Side-chain swaps in a minibinder against a beetle UPAR/Ly6 protein

A loop tyrosine, flanked by a glutamate and a phenylalanine, marked the site on the target, a UPAR/Ly6 domain-containing protein from Henosepilachna vigintioctopunctata. A 92-residue helical minibinder faced it through its first three helices. All structures, and all judgments of whether binding rose or fell, came from computation rather than measurement.

Target sequence: MDSLPRNEFINVYVRNLRECAEVCQKCTSSNSNSNCKYGGLYREEDCPNGKKTCYRMSYTLNGEKVYQRGCNNDNFCNSQRQRSDIQVLQCYQCTEYFCNTGTLI

Starting binder: NEEEENLTPEQQKNRYLVLIFGRDILRFLKAVGASEEQLQKVRKIIKQFRKKYRGNATVKNLEELIKEIADIFGSDKIKKEIEKIMRKVFGL

Structure prediction before any mutation:
């Protein structure tokens, strides 16, 4: 205890609180004209416990391109890239409030 | 479950812009050195606002939100900067 600077302890505790997204954009669509591709005007979800990272992803499954956004854990993009049934085109994660509104290709 | 698919397009835009506003407020407050305790209070205020005014936030409601947030900091400068963010986000 006495060998650790107080700011390191405070920084670890505070950083864990700051690294949680509270709200993320939420959608799934295979329509390339949808707001799910472009990060438009729609839905959000409040993130449940254990799923406090925002993501946005595009992938192909059986020749169909799919756009998806939501809350998940911080390993989501890595886990999707390991799937053998899809080809991940883009996957991004972020931990800020409502941060996953960027466009997908 | 607070997702309502029966909102009009105008109400959906309003709800979305409130989310963008909340994001930009928190980014600004972080950039000016708000403590994590202060940021948590702001997140709670914004969450209550989102629930209360879902898709129907008026300029008056937004001004009341700004005052409530600015009171945490006791700063007219912060109030004025958040008002600028409001005008940018809502096209005022």
């Amino acid at each position: 205890m006495d060998s650790l600077p107080r700011n390191e302890f405070i920084n670890v505790y505070v950083r864990n609180l700051r690294e949680c997204a509270e709200v993320c954009q939420k959608c799934t669509s295979s329509n390339s004209n949808s707001n799910c591709k472009y990060g438009g005007l729609y839905r959000e979800e409040d993130c449940p416990n254990g799923k406090k990272t925002c993501y946005r992803m595009s992938y192909t499954l059986n020749g169909e391109k799919v756009y998806q956004r939501g809350c998940n854990n911080d390993n989501f993009c890595n886990s999707q890239r390991q799937r053998s049934d899809i080809q991940v085109l883009q996957c991004y994660q972020c931990t800020e409030y409502f941060c996953n509104t960027g466009t997908l290709i | 479950n607070e997702e309502e698919e029966n909102l009009t397009p105008e109400q959906q835009k309003n709800r979305y812009l409130v989310l963008i506003f909340g994001r930009d407020i928190l980014r600004f407050l972080k950039a000016v050195g708000a403590s994590e305790e202060q940021l948590q209070k702001v997140r709670k205020i914004i969450k209550q606002f989102r629930k209360k005014y879902r898709g129907n936030a008026t300029v008056k409601n937004l001004e009341e939100l700004i005052k409530e947030i600015a009171d945490i900091f006791g700063s007219d400068k912060i109030k004025k900067e958040i008002e600028k963010i409001m005008r940018k986000v809502f096209g005022l």

Each variant was made from the working design, the best one so far, and compared with it. Swaps always refer to binder residues.

(1) R15L removed a helix 2 salt bridge to target E44, and K47L replaced a helix 3 lysine that grazed target E22. With the starting design as the baseline, the pair sharply lowered predicted affinity. No reliable pose emerged. Leucine cannot pair with a carboxylate, so leaving E44 without this partner may have contributed.

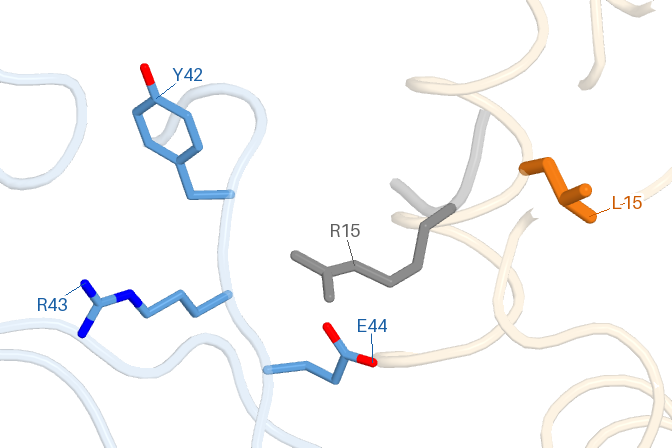
R15L, laid onto the earlier pose near target Y42, R43 and E44, with the old side chain gray, the new one orange and target residues blue. Each close-up shows one of several predicted models, with close polar atoms joined by dashes; the text follows the consensus of the predictions, so the two can differ.

(2) L19Y and R23V altered the middle of helix 2. Binder L19 had rested on target V23, E44 and F98, while binder R23 lay against Y97 and hydrogen-bonded to T101 and the F98 backbone. Taken together, the swaps appeared to strongly disfavor modelled binding. The binder's placement became uncertain. Tyrosine may have been too bulky, and valine lacked arginine's reach and hydrogen-bond donors.

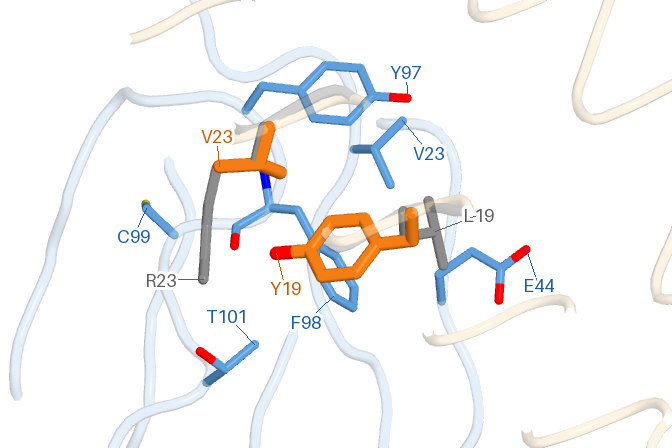
L19Y and R23V, laid onto the earlier pose near target V23, E44, Y97, F98 and T101.

(3) R27Q neutralized the helix 2 arginine paired with target E96, and I46V shortened a helix 3 residue at the edge of target Y97. Predicted recognition was poorer than in the working design. Binder Q27 hydrogen-bonded to E96, V46 still brushed Y97, and K51 gained a salt bridge to target D46. A neutral hydrogen bond was probably an incomplete substitute for the charge pair.

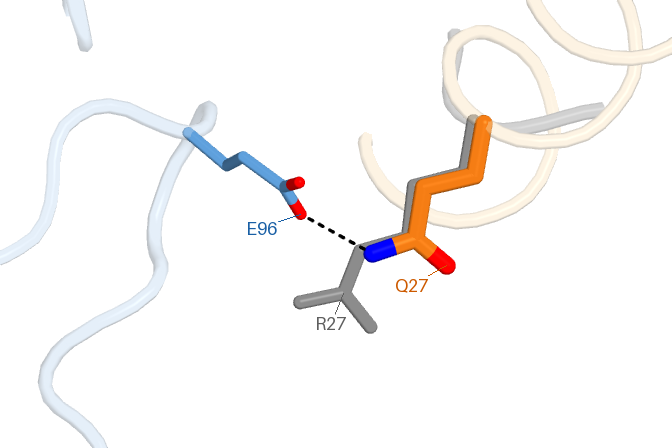
R27Q beside target E96.

(4) L26A trimmed a helix 2 leucine lying on target Y97. E36D shortened a helix 3 glutamate that touched target V14 and R18 and formed a salt bridge with the latter. Against the working design, predicted affinity fell steeply. The complex could not be modelled with confidence. Lost cover for the aromatic ring, shorter reach toward R18, or both could have been responsible.

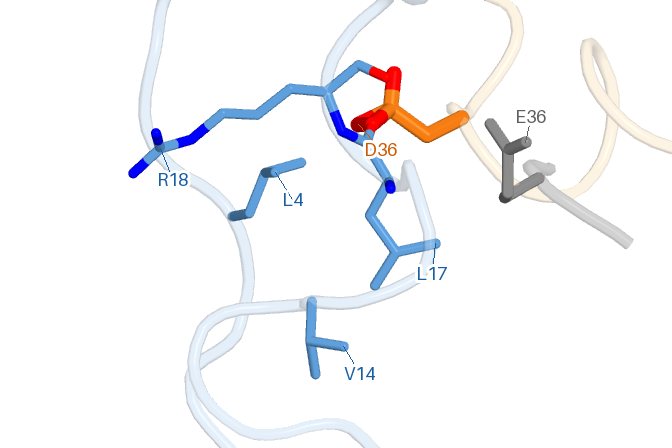
E36D near target V14, L17 and R18.

(5) E5L removed a helix 1 salt bridge to target R43, and I46H replaced the isoleucine bordering target Y97. As a pair, they appeared to disfavor computed binding. Binder L5 found no lasting partner. H46 packed against Y97 and hydrogen-bonded to it, while binder R50 also bonded to Y97 and K51 paired with target D46. These gains may not have repaid the lost salt bridge or the cost of confining a polar histidine.

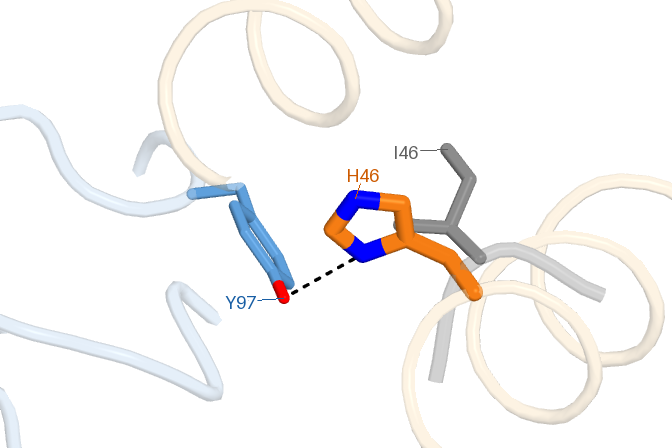
I46H beside target Y97.

(6) E5M removed the same salt bridge to target R43, and R23Y replaced the arginine touching target Y97, F98 and T101. Predicted recognition was far poorer than in the working design. No dependable pose was found. A rigid ring would be unlikely to reproduce arginine's flexible reach, although the loss at position 5 may also have mattered.

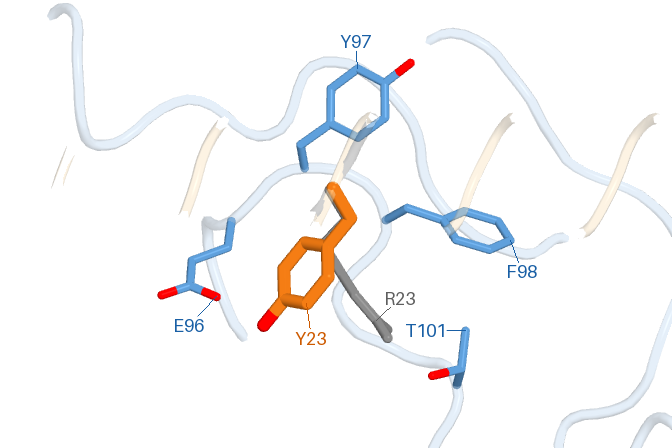
R23Y, laid onto the earlier pose near target E96, Y97, F98 and T101.

(7) L26H changed the leucine on target Y97, and R50Q changed a helix 3 arginine that paired with target E44 and D46. Relative to the working design, the swaps greatly lowered predicted affinity. The binder's position was unresolved. Plausibly, one swap weakened a hydrophobic contact while the other withdrew positive charge from an acidic patch.

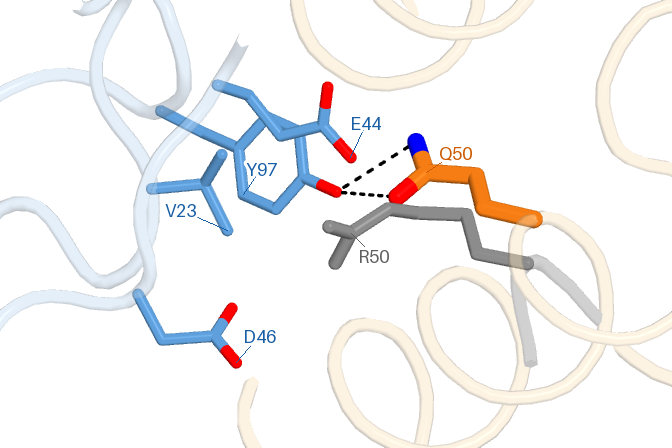
R50Q near target V23, E44, D46 and Y97.

(8) E3K reversed a helix 1 charge that had no persistent target contact, and L19F enlarged the leucine on target V23, E44 and F98. Together they appeared to strongly disfavor modelled binding. No trustworthy pose resulted. Because only position 19 had been engaged, crowding by its new ring was the likelier cause.

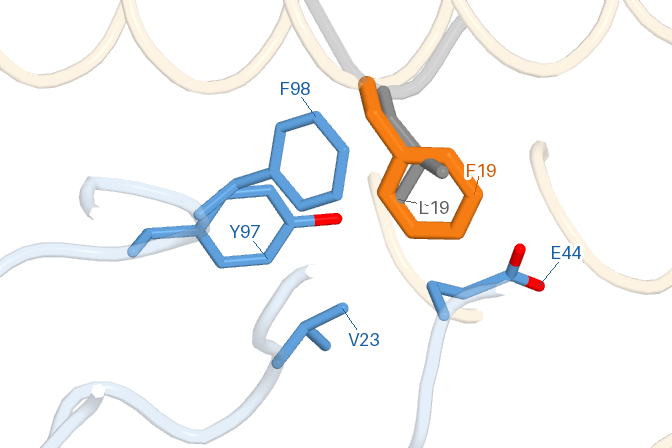
L19F near target V23, E44, Y97 and F98.

(9) E4D in helix 1 and K79R in helix 5 conserved charge at positions with no stable target contact. Predicted recognition was improved over the working design. Neither new residue engaged the target consistently, so contacts did not explain the gain. This variant became the working design.

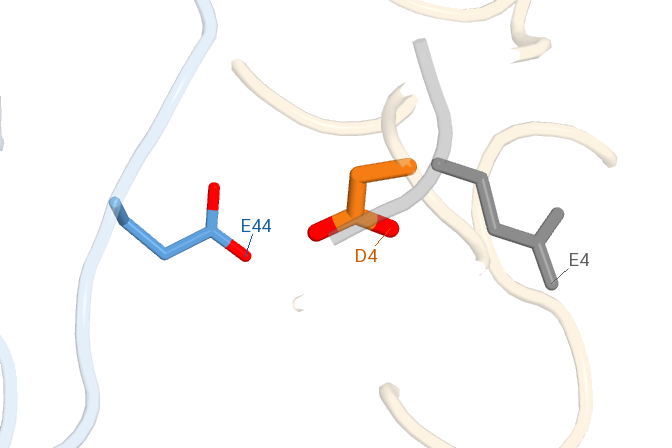
E4D near target E44.

(10) G22Y added a ring where a helix 2 glycine had skimmed target Y97, and R27D reversed the charge paired with target E96. With the new working design as the baseline, predicted affinity fell. Binder Y22 lay against Y97, but D27 placed a negative charge near E96. Repulsion may have outweighed the added packing; like glutamine earlier, aspartate could not supply the salt bridge.

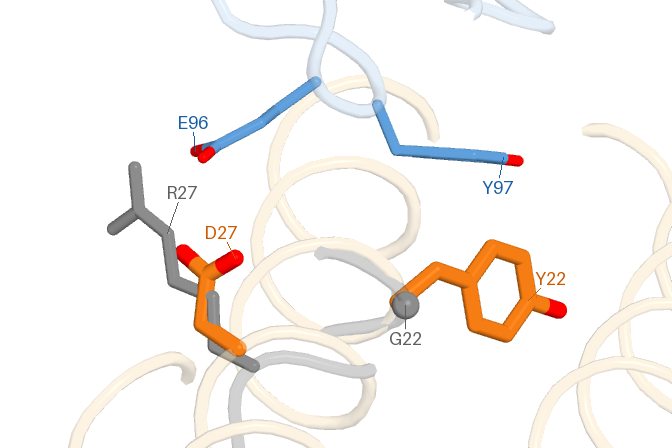
G22Y and R27D beside target Y97 and E96.

(11) L19R and R23E replaced residues that now rested on target E44 and F98, and on Y97, respectively. In combination they appeared to strongly disfavor computed binding. The model gave no reliable placement. Arginine was probably too long and polar for the leucine's site, and glutamate brought negative charge toward an already acidic surface.

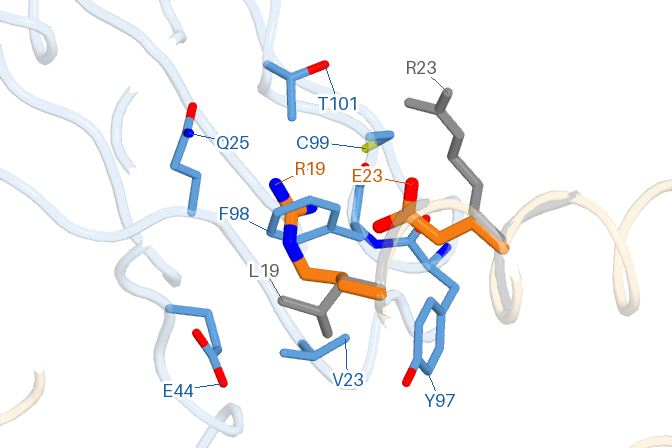
L19R and R23E, laid onto the earlier pose near target E44, Y97 and F98.

(12) R43L replaced a helix 3 arginine that lay against target E22 and paired with its charge. E64A changed a helix 4 residue with no regular target contact. Predicted recognition was better than in the working design. Binder L43 packed on target L17, E22 and Y97. Binder R15, A34 and E36 gained hydrogen bonds involving backbone atoms with target Y42, R18 and L17, respectively, though E36 stopped packing on R18. A compact hydrophobic residue apparently suited this spot, but E64A could have contributed. Both swaps were carried forward.

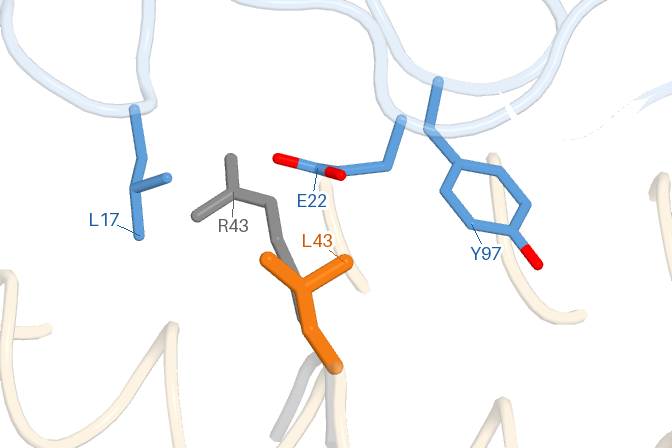
R43L among target L17, E22 and Y97.

(13) L19N made the leucine on target E44 and F98 polar, and R50A truncated the arginine that touched target V23 and paired with E44 and D46. Against the working design, the pair lowered predicted affinity. Binder N19 kept F98 and hydrogen-bonded to E44 and Y97, but A50 lost contact. Binder K47 settled on V23, and R15 lost its bond to the target Y42 backbone. The new hydrogen bonds probably did not offset the missing salt bridges.

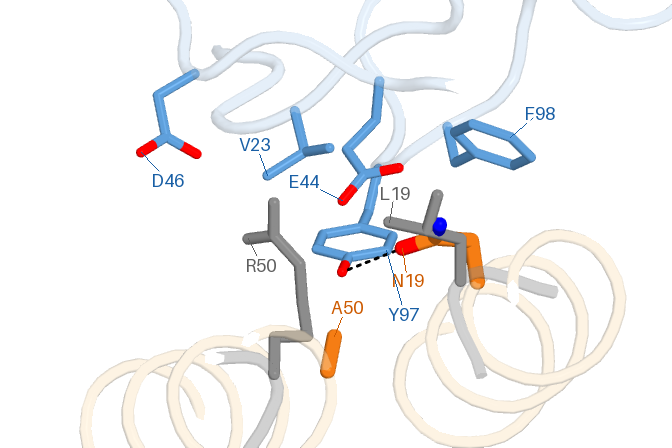
L19N and R50A near target V23, E44, D46, Y97 and F98.

(14) D4S removed a negative charge that now sat near target E44, and L19F again enlarged the leucine on E44 and F98. Taken together, they appeared to strongly disfavor modelled binding. Binder S4 grazed target Y42 and R43, while F19 spread across V23, E44, Y97 and F98. Binder K30 and R50 gained hydrogen bonds to the target L17 backbone and Y97. However, binder K13 left target L41, and the salt bridges from binder E36 to R18 and R50 to E44 disappeared. The ring may have gained local contact by displacing its neighbors.

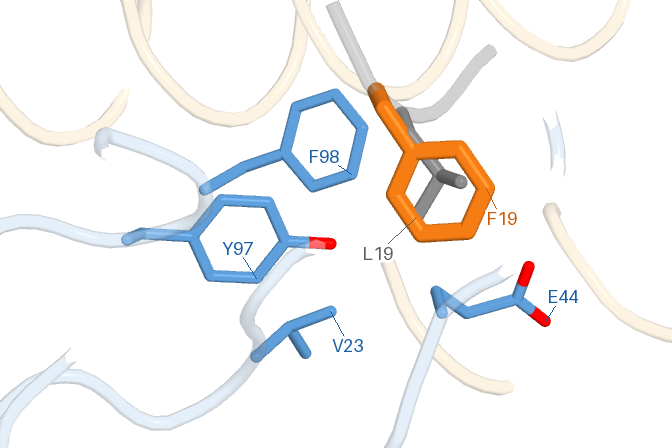
L19F among target V23, E44, Y97 and F98.

(15) R50V replaced the arginine spanning target V23, E44 and D46, and R54Q replaced a loop arginine also paired with E44. Predicted recognition was much poorer than in the working design. Both new residues only brushed E44, V50 also grazed Y97, and binder R15 lost its bond to the target Y42 backbone. Stripping positive charge from the acidic patch was the likely cause.

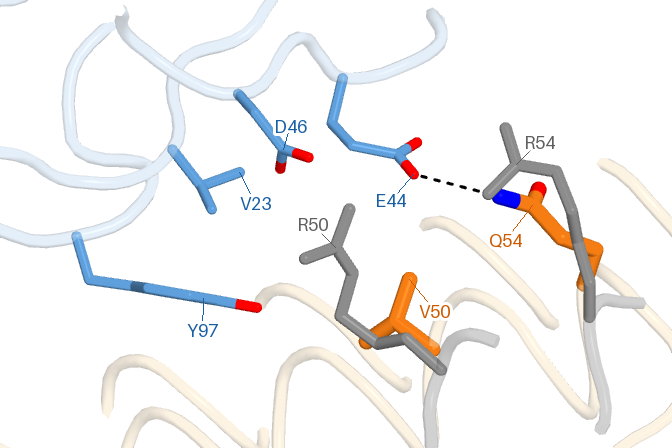
R50V and R54Q near target V23, E44, D46 and Y97.

(16) R15H changed the arginine bonded to target E44 and the Y42 backbone, and I72V trimmed a helix 4 residue without sustained target contact. With the working design as the baseline, the pair raised predicted affinity. Binder H15 packed on Y42 and hydrogen-bonded to E44. Binder L7, Q12 and Y16 also closed around Y42, while K13 left target L41. Unlike leucine, histidine could offer both a ring and a polar bond, which may explain the gain, although I72V was not tested separately. Both swaps were kept.

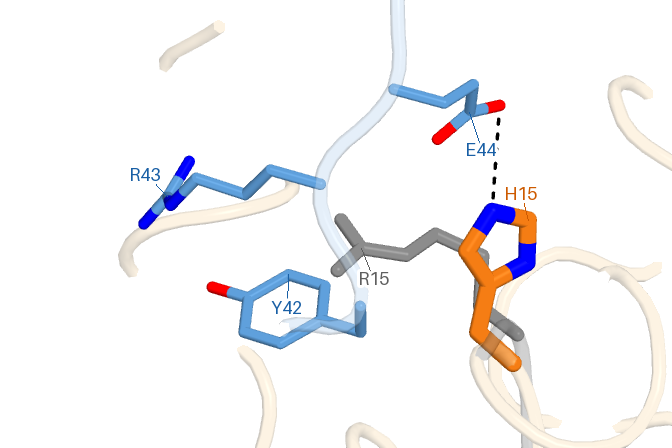
R15H beside target Y42, R43 and E44.

(17) L7Y enlarged a loop leucine on target Y42, and L43Y enlarged the leucine on target E22 and Y97. Jointly they appeared to disfavor computed binding. The pose shifted, and binder Y7 lost steady contact, although Y43 retained E22 and Y97. The larger rings may have fitted less well than the leucines, and the working design stood.

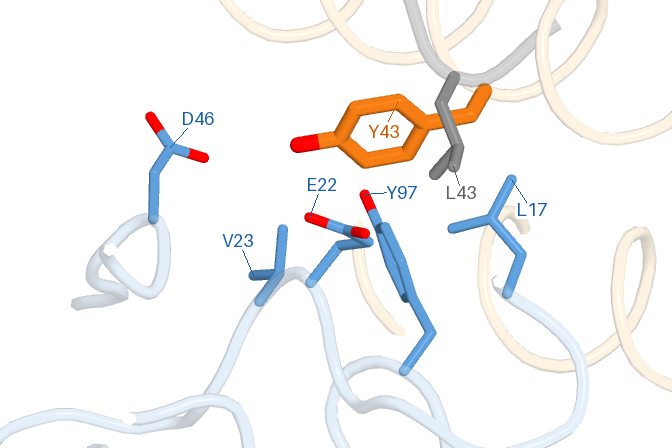
L43Y near target L17, E22 and Y97.

The best design was variant 16, carrying E4D, R15H, R43L, E64A, I72V and K79R. It was predicted to bind far better than the start, with a confidently modelled interface.

Final binder: NEEDENLTPEQQKNHYLVLIFGRDILRFLKAVGASEEQLQKVLKIIKQFRKKYRGNATVKNLEALIKEIADVFGSDKIRKEIEKIMRKVFGL

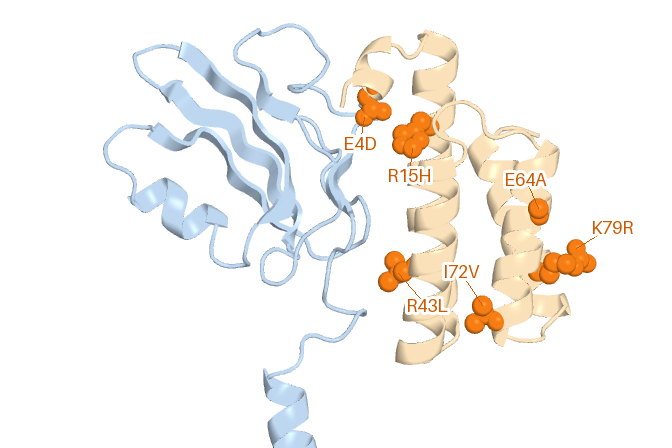
The final complex, with the target pale blue, the binder pale orange and side chains that differ from the start as orange spheres.

Because swaps came in pairs, individual preferences remained inferences. The predictions favored a binder that covered the target's aromatic residues: Y42 with L7, Q12, H15, Y16 and L19; F98 with Y16, L19 and I20; and Y97 with R23, L26 and L43. They favored leucine at binder positions 19, 26 and 43, arginine at 23, and a ring able to hydrogen-bond to target E44 at 15.

Around this core, they favored positive side chains facing the target's acids, with binder R27 at E96 and R50 at E44 and D46, supported at D46 by K47 and K51. Binder D4 paired with target R43, and backbone hydrogen bonds held target R18. The changes to avoid, on these predictions, were bulky or polar replacements at position 19, loss of arginine at 23, 27 or 50, and negative charge beside target E96. Extra local contact alone did not ensure better predicted binding.